Stepwise changes to a minibinder against a DUF1806 family protein

The target is a DUF1806 family protein: MKAIKKEDVQASLETFLNQPVYIHLETTTGSYSAHKDEQNMTVVAYIRNAKVACSRAKITGEGPFRAGLKTEDGWIYAEGLTDYTVDDEGRLLLAGYLPGGKLAISLQISKKPFAV

The starting minibinder: SPLAEELKREIKKVLARYEKKKPGDRLAPHMLANLDDFVSALTKEEQAELLAAVKKNPAEFAKALQKLQAQKAHVPGIQSLFTFLIPITKAVQ

Co-folded model of the target and the binder:
């Protein structure tokens, strides 16, 4: 996993267009252990294996980055992205790490379902 | 807890082997920064299962991680941390 190079991520995003793909989107408040405090949330939103087809995909910004995926009737949006990899299954794994390294957001795209 | 601390120590050894094998890759330092949260999200039984596997070898640890990730698929929180730790573990086999 390495720092986002906008052009490389953009090229990878474009390999997923106009076909069924599976989305994992996971957000945190930057601390999983803080959910023991009722006033803090550790997982704000969670999507696993939403099956979509995207007609457009764009990564923008100068760091942290933003990714937008245009679905048929809507958008999937993630910001705060800092790191990426394409794994040995061909999945695009995007992550946003806060200063200090806490994971705040993950957006992952695969042609096959994620494990359930 | 002594179990959680021992599991974290064993995982740190895996992360150190990965960093040696993949210098400059950010996956291991990022996983290290989230290790307390990862272990804290596991039950004592889950921690014991992962500890036994990581003490055997990296292949058994990867299998145990994949099994546990699947078992927790409808429990939000740590799915991405599993997704990142599995390839670290496979790379040091």
């Amino acid at each position: 996993m390495k720092a986002i190079k906008k052009e490389d991520v953009q090229a990878s995003l474009e390999t997923f267009l106009n076909q069924p793909v599976y989305i994992h989107l996971e957000t945190t408040t930057g601390s999983y252990s803080a959910h023991k405090d009722e006033q803090n949330m550790t997982v704000v939103a969670y999507i696993r294996n939403a099956k979509v087809a995207c007609s457009r995909a764009k990564i923008t910004g100068e760091g942290p980055f933003r990714a937008g995926l245009k679905t048929e009737d809507g958008w999937i949006y993630a910001e705060g992205l800092t790191d990426y990899t394409v794994d040995d299954e061909g999945r695009l794994l995007l992550a946003g790490y806060l200063p200090g390294g806490k994971l705040a957001i993950s957006l992952q795209i695969s042609k096959k379902p994620f494990a359930v | 807890s002594p179990l959680a601390e021992e599991l974290k120590r064993e995982i740190k050894k895996v992360l150190a082997r990965y960093e040696k094998k993949k210098p400059g890759d950010r996956l291991a330092p990022h996983m290290l920064a989230n290790l307390d949260d990862f272990v804290s999200a596991l039950t004592k039984e889950e921690q014991a299962e992962l500890l036994a596997a990581v003490k055997k070898n990296p292949a058994e640890f990867a299998k145990a991680l994949q099994k546990l990730q699947a078992q927790k698929a409808h429990v939000p929180g740590i799915q991405s941390l599993f997704t990142f730790l599995i390839p670290i573990t496979k790379a040091v086999q």

All structures and binding outcomes here are computed predictions, and none has been confirmed by measurement.

The first step, D37L/P76L/Q79K, is predicted to lose affinity relative to the starting design. In the starting binder, Asp37 makes a salt bridge to target Lys102, Pro76 rests on target Tyr46, and Gln79 hydrogen-bonds to target Arg48. The variant cannot be placed reliably, but leucine cannot keep the salt bridge, and a lysine beside Arg48 may be repelled. The starting design remains the running best.

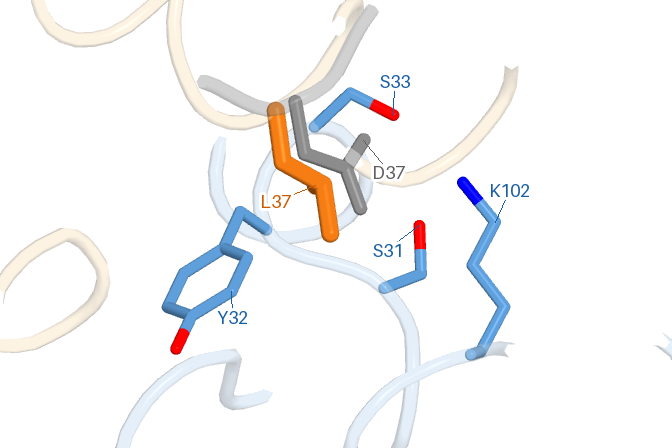
D37L overlaid on the earlier pose, with the old side chain gray, the new one orange, and target Ser31, Tyr32, Ser33 and Lys102 blue. Throughout, dashed lines are the polar contacts of just the one model drawn; the text goes by what most predictions agree on, which may be fewer bonds.

Under R26N/F84T, the modelled interaction is strongly disfavoured. Binder Arg26 pairs with target Asp83, while binder Phe84 covers a hydrophobic patch of target Met1, Leu93, Ala95 and Leu103. No dependable pose emerges. Asparagine lacks the charge and threonine the bulk, so either change could be responsible.

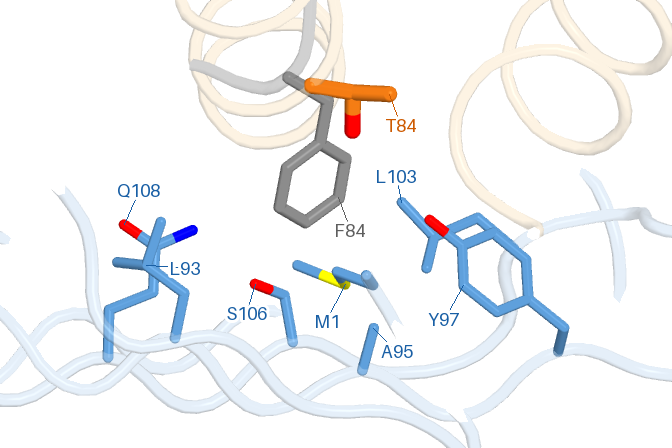
F84T among target residues including Met1, Leu93, Ala95 and Leu103.

With G77F, predicted engagement with the target intensifies. Gly77, in a binder loop, offers a backbone hydrogen bond to target Tyr32, whereas phenylalanine lies against that tyrosine. The aromatic contact may be what helps, although neighbouring binder Ile78 loses its backbone bond to target Glu26. G77F is carried forward.

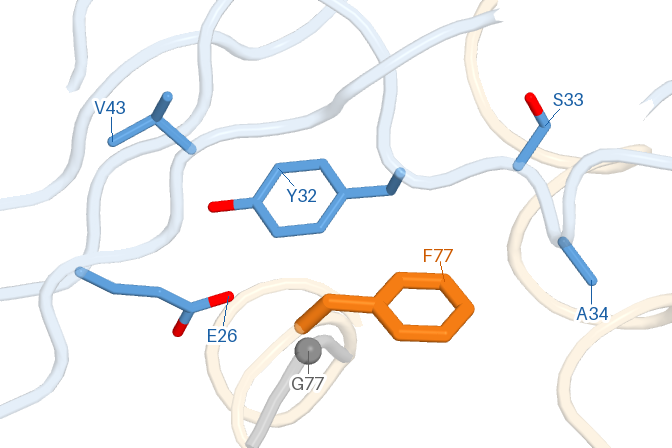
G77F with target Glu26, Tyr32, Ser33, Ala34 and Val43.

Where F77D/L81V is made, computed affinity drops sharply. The binder ring that meets target Tyr32 becomes a carboxylate, and binder Leu81, which only grazes target Leu103, is shortened. An acid near target Glu26 could be costly, but with two changes and no trustworthy pose, that is a guess.

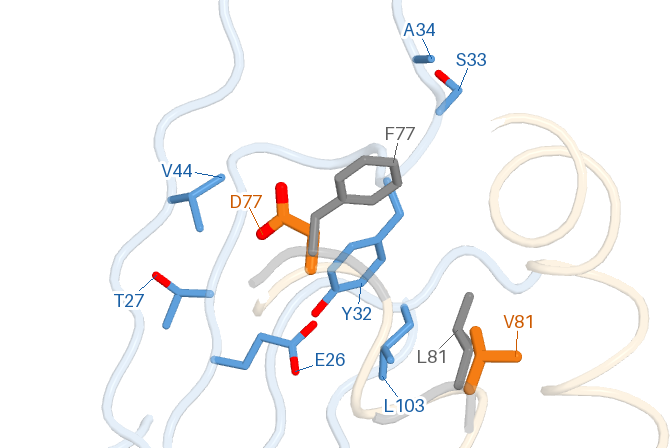
F77D/L81V overlaid on the earlier pose, near target Glu26, Tyr32 and Leu103.

My read of the prediction for H30Y/D37L/F84A is a large loss in affinity. In the running best, His30 hydrogen-bonds to target Asp83, Asp37 pairs with target Lys102, and Phe84 sits on the target's hydrophobic patch. The variant's placement is uncertain. D37L and a smaller residue at 84 have each now appeared in two losing variants, though never alone.

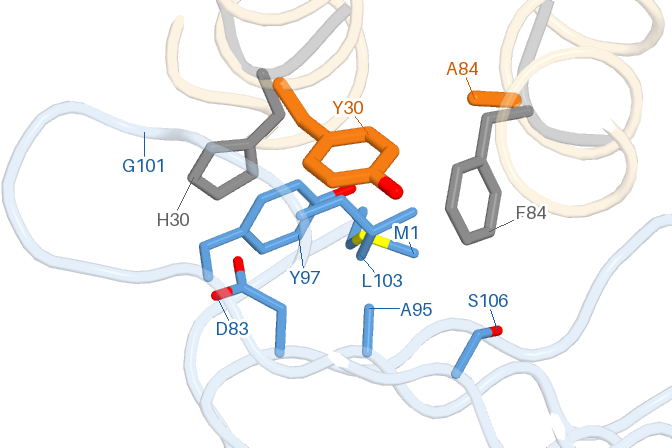
H30Y/F84A overlaid on the earlier pose, near target Met1, Asp83, Tyr97 and Leu103.

The computed verdict on D25M/A33L/L81A is strongly detrimental. Binder Asp25 hydrogen-bonds to the backbone of target Met1, a job methionine is poorly suited to. Binder Ala33 sits against target Gly101, where leucine may not fit, and Leu81 has only its light touch on target Leu103 to lose. Without a convincing pose, these explanations stay tentative.

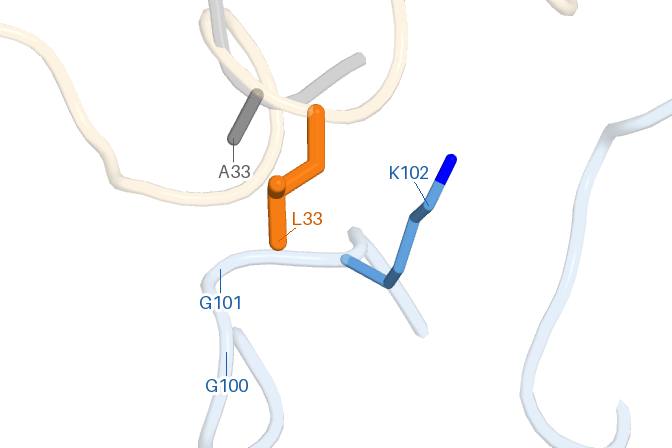
A33L overlaid on the earlier pose, beside target Gly100, Gly101 and Lys102.

The H30R/A73S variant is expected to gain affinity. At binder position 30, in helix 2, the hydrogen bond to target Asp83 becomes a salt bridge, and contact with target Tyr97 is kept. In the binder loop, Ala73 touches target Val116, while Ser73 makes a backbone hydrogen bond to target Tyr46. The charge pair is an appealing explanation, but this step does not separate the changes. Both are carried forward.

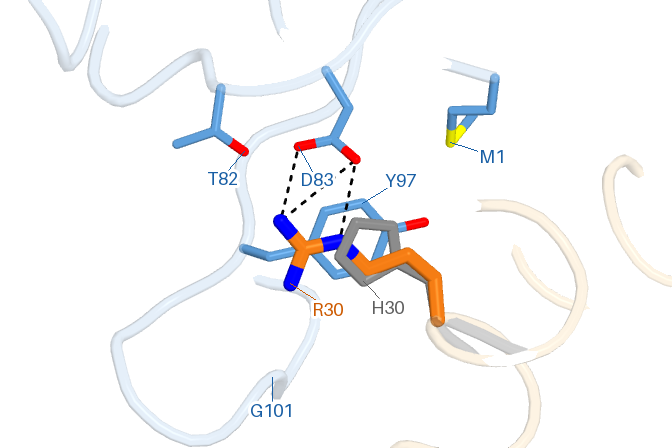
H30R with target Met1, Thr82, Asp83, Tyr97 and Gly101.

Under N34D/T83I, binding is predicted to be heavily disfavoured. Binder Asn34 hydrogen-bonds to the backbone of target Gly101 and Leu103. Aspartate, whose side chain has no donor, keeps only the Leu103 bond. Binder Ile83 makes fuller contact than threonine does, reaching target Leu93, Gln108 and Phe114. I suspect the lost amide, though the isoleucine cannot be cleared.

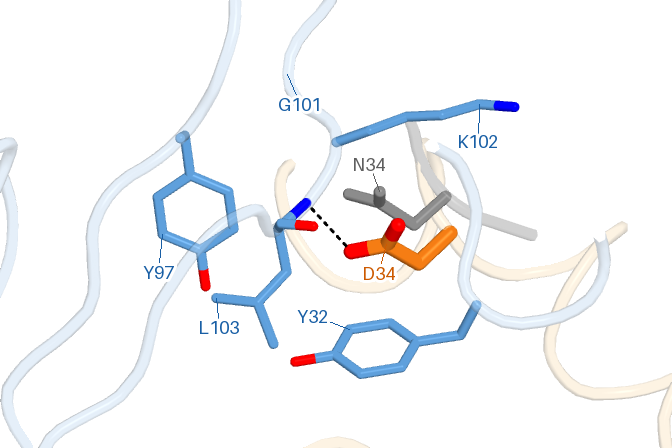
N34D with target Tyr32, Tyr97, Gly101, Lys102 and Leu103.

With R30Q/H74F/I78T, modelled engagement fades markedly. Binder Gln30 still meets target Tyr97, but offers target Asp83 a neutral hydrogen bond in place of the salt bridge, and binder Arg26 loses its packing against target Met1. Binder positions 74 and 78 only skim the target before and after. The lost charge is the most visible cost, although those two changes could also disturb the loop.

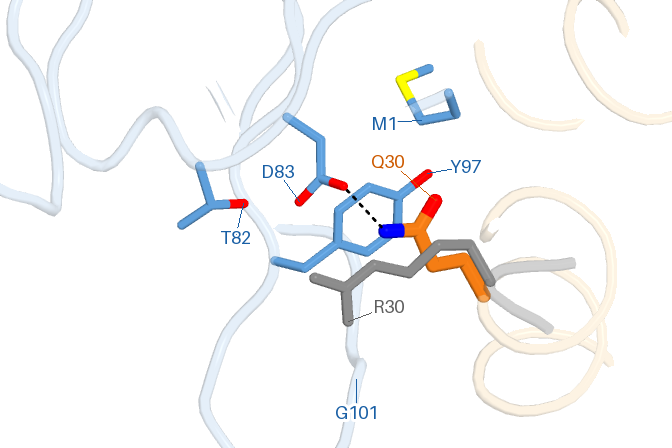
R30Q near target Asp83 and Tyr97.

Where P87I is made, predicted affinity climbs. Pro87, in binder helix 5, has no persistent target contact, and isoleucine only brushes target Asp87 and Leu93. Elsewhere, binder Gln79 gains contact with target His24, while packing against target Tyr32 and Val44 is reduced. The contacts explain little, so perhaps removing a proline steadies the helix that carries Ser80 and Phe84. P87I joins the running best.

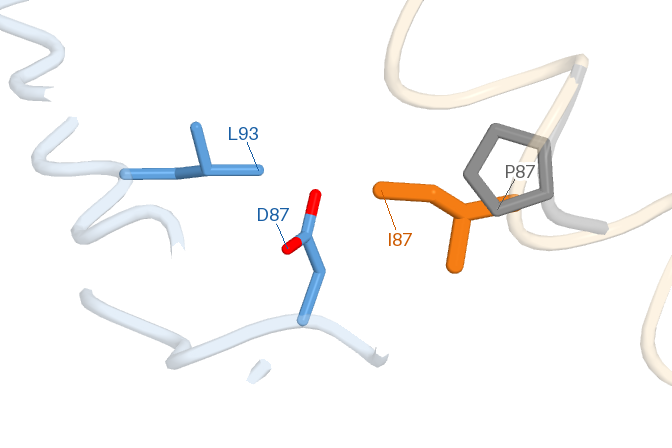
P87I with target Asp87 and Leu93.

For H74D, I read the prediction as a loss in affinity. Binder His74 makes glancing contact with target Tyr46, and aspartate keeps no steady contact at all. The neighbourhood rearranges: binder Phe77 gains a backbone bond to target Glu26, while binder Gln79 loses its own. The cost may therefore be indirect, through the shape of the loop.

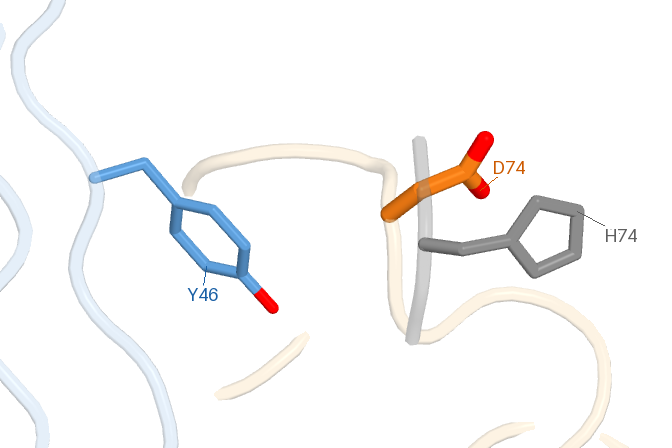
H74D beside target Tyr46.

The modelled verdict on Q79F/S80F is detrimental. Binder Ser80 hydrogen-bonds to target Glu26, Ser106 and Gln108, and binder Gln79 adds a backbone bond to Glu26. Both new rings find surface to lie on, Phe79 against target His24 and Arg48 and Phe80 across the serine's former partners, but those hydrogen bonds disappear. Covering polar groups without satisfying them is probably a poor trade.

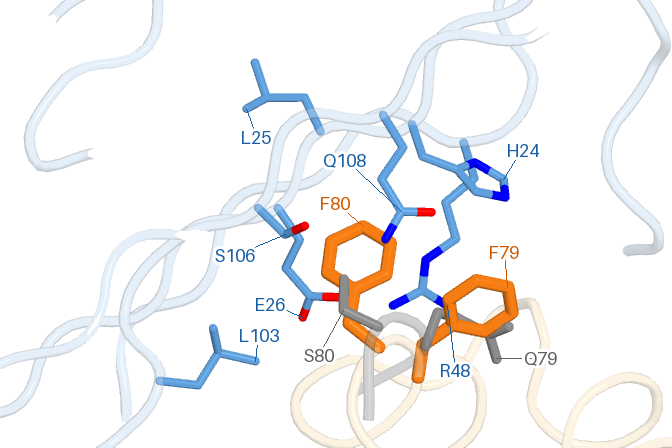
Q79F/S80F among target residues including His24, Glu26, Arg48, Ser106 and Gln108.

The P29K variant is expected to keep roughly the affinity of the running best. Neither proline nor lysine at this position in binder helix 2 makes lasting contact with the target, so removing a helical proline is apparently no automatic benefit. The change is not kept.

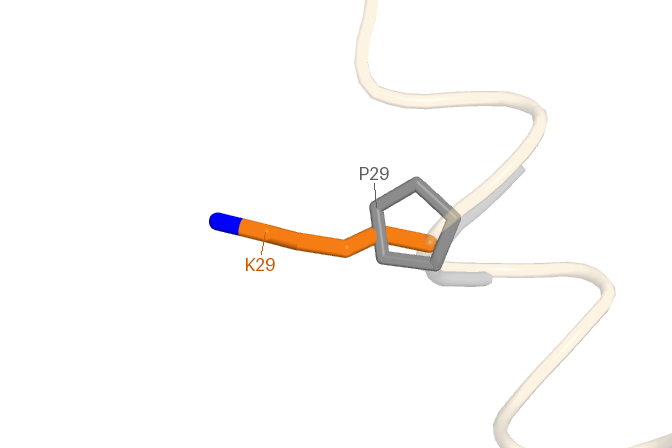
P29K, with no target residue near enough to draw.

Under E5R/A41G/V54A, the computed interaction is essentially unaffected. These positions, in binder helices 1, 2 and 3, have no steady target contacts, and the only new one is a faint touch of Gly41 on target Asn40. That fits the neutral result, and the running best stands.

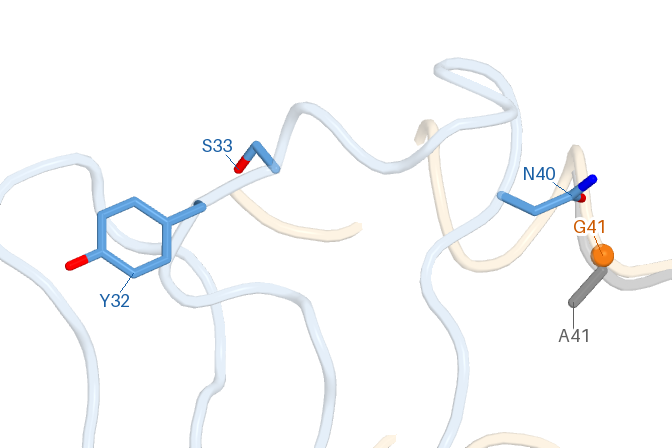
A41G with target Tyr32, Ser33 and Asn40.

With R30H, predicted engagement fades. The binder's histidine still lies against target Tyr97, but the salt bridge to target Asp83 reverts to a hydrogen bond, and contacts gained elsewhere do not compensate. Because binder Ser73 stays, this step isolates position 30 and shows that arginine is preferred there, most plausibly for its charge.

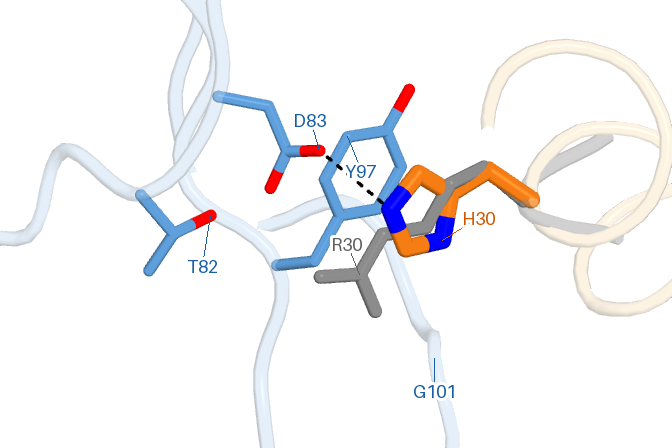
R30H with target Thr82, Asp83, Tyr97 and Gly101.

Where F77G is made, modelled affinity is about preserved. By now binder Phe77 has left target Tyr32 and only grazes target Glu26 and Tyr46. Glycine makes a backbone hydrogen bond to Glu26 instead, and binder Asp37 regains contact with Tyr32. The ring's earlier advantage seems to depend on the surrounding design. The running best keeps Phe77.

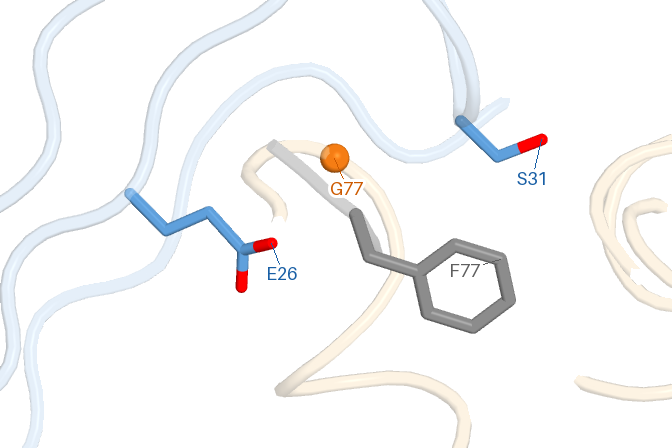
F77G, with the old binder overlaid on the new pose, near target Glu26 and Ser31.

My read on D25W is a predicted loss in affinity. Tryptophan in this binder loop spreads over target Met1 and Lys2 but gives up the aspartate's hydrogen bond to the Met1 backbone, and binder Phe84 comes away from target Leu93. This end of the target seems better served by a small hydrogen-bond acceptor than by extra bulk.

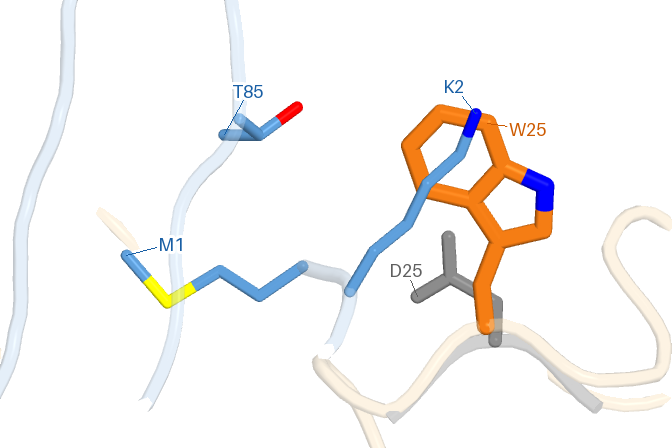
D25W with target Met1, Lys2 and Thr85.

For L27I/R30H/H74D, the computed verdict is severely detrimental. Binder Ile27 touches target Met1 as leucine does. Binder His30 keeps target Tyr97 but makes no bond to target Asp83, and binder Asp74 loses the slight contact with target Tyr46. R30H and H74D are each unfavourable alone, so their costs plausibly add, while the share of L27I is unknown.

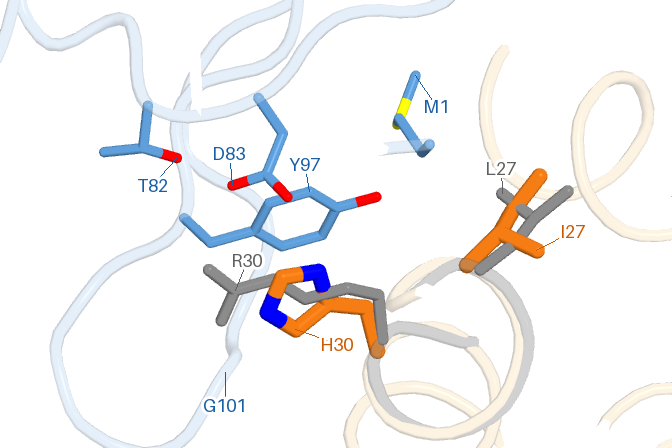
L27I/R30H near target Met1, Asp83 and Tyr97.

The A41G/A62L/F77G variant is predicted to gain affinity. Binder Gly77 again bonds through its backbone to target Glu26, while binder positions 41 and 62 have no steady target contact before or after. Elsewhere, binder Pro76 settles on target Tyr46, binder Gln79 hydrogen-bonds to target Arg48, and binder Lys90 pairs with target Asp88. F77G alone is neutral, and A41G appears in a neutral set, so A62L in helix 4 or the combination may be adjusting the fold, though nothing isolates the cause. All three are carried forward.

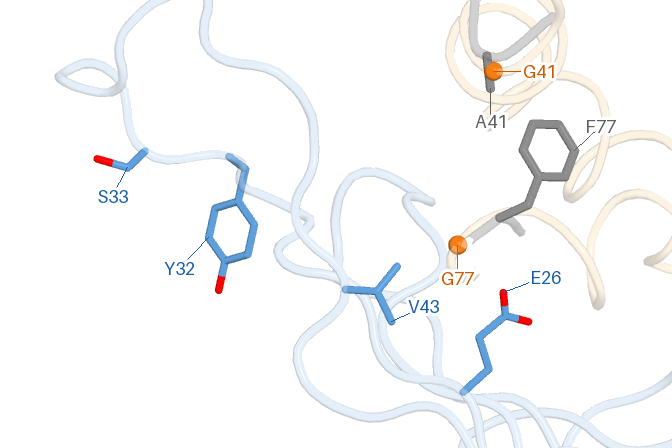
A41G/F77G with target Glu26, Tyr32, Ser33 and Val43.

That variant is the overall best, with a confidently modelled interface and predicted binding far better than the start's. It carries H30R/A41G/A62L/A73S/P87I, with position 77 back at glycine.

Its sequence is: SPLAEELKREIKKVLARYEKKKPGDRLAPRMLANLDDFVSGLTKEEQAELLAAVKKNPAEFLKALQKLQAQKSHVPGIQSLFTFLIIITKAVQ

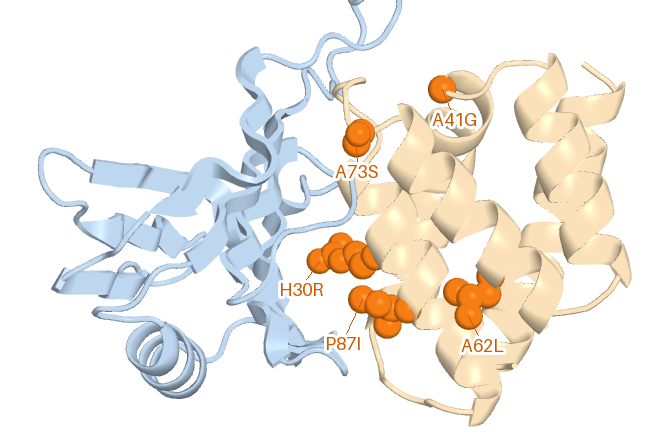
The final complex, with the target pale blue, the binder pale orange, and side chains that differ from the start as orange spheres.

The predictions favour a binder that holds this target in two places. The first is binder helix 2 and the loop before it, which need matched charges and hydrogen bonds: Arg26 and Arg30 for target Asp83, Asp37 for target Lys102, Asp25 for the backbone of target Met1, and Asn34 for the backbone of target Gly101 and Leu103, with a small Ala33 alongside. Single changes support Arg30 and Asp25, while the rest are inferred from contacts and combined changes.

The second is binder helix 5 and its preceding loop. Here the predictions favour polar Gln79 and Ser80 against the target strands bearing Glu26, Arg48, Ser106 and Gln108, and a large hydrophobic Phe84 against target Met1 and Leu93, although none of these is changed alone. Isoleucine is preferred to proline at binder position 87, and binder Lys90 reaches target Asp88 and Glu89. Binder position 77 accepts glycine or phenylalanine.

The predictions argue against aspartate at binder position 74 and, less certainly, at 34 and 77, as well as against shrinking Phe84 or removing the charged partners of target Asp83 and Lys102. They also discourage trading a hydrogen-bonding side chain for a bulky aromatic one, which lowers predicted affinity at binder position 25 and at 79 and 80 together, even though the rings find target surface to cover.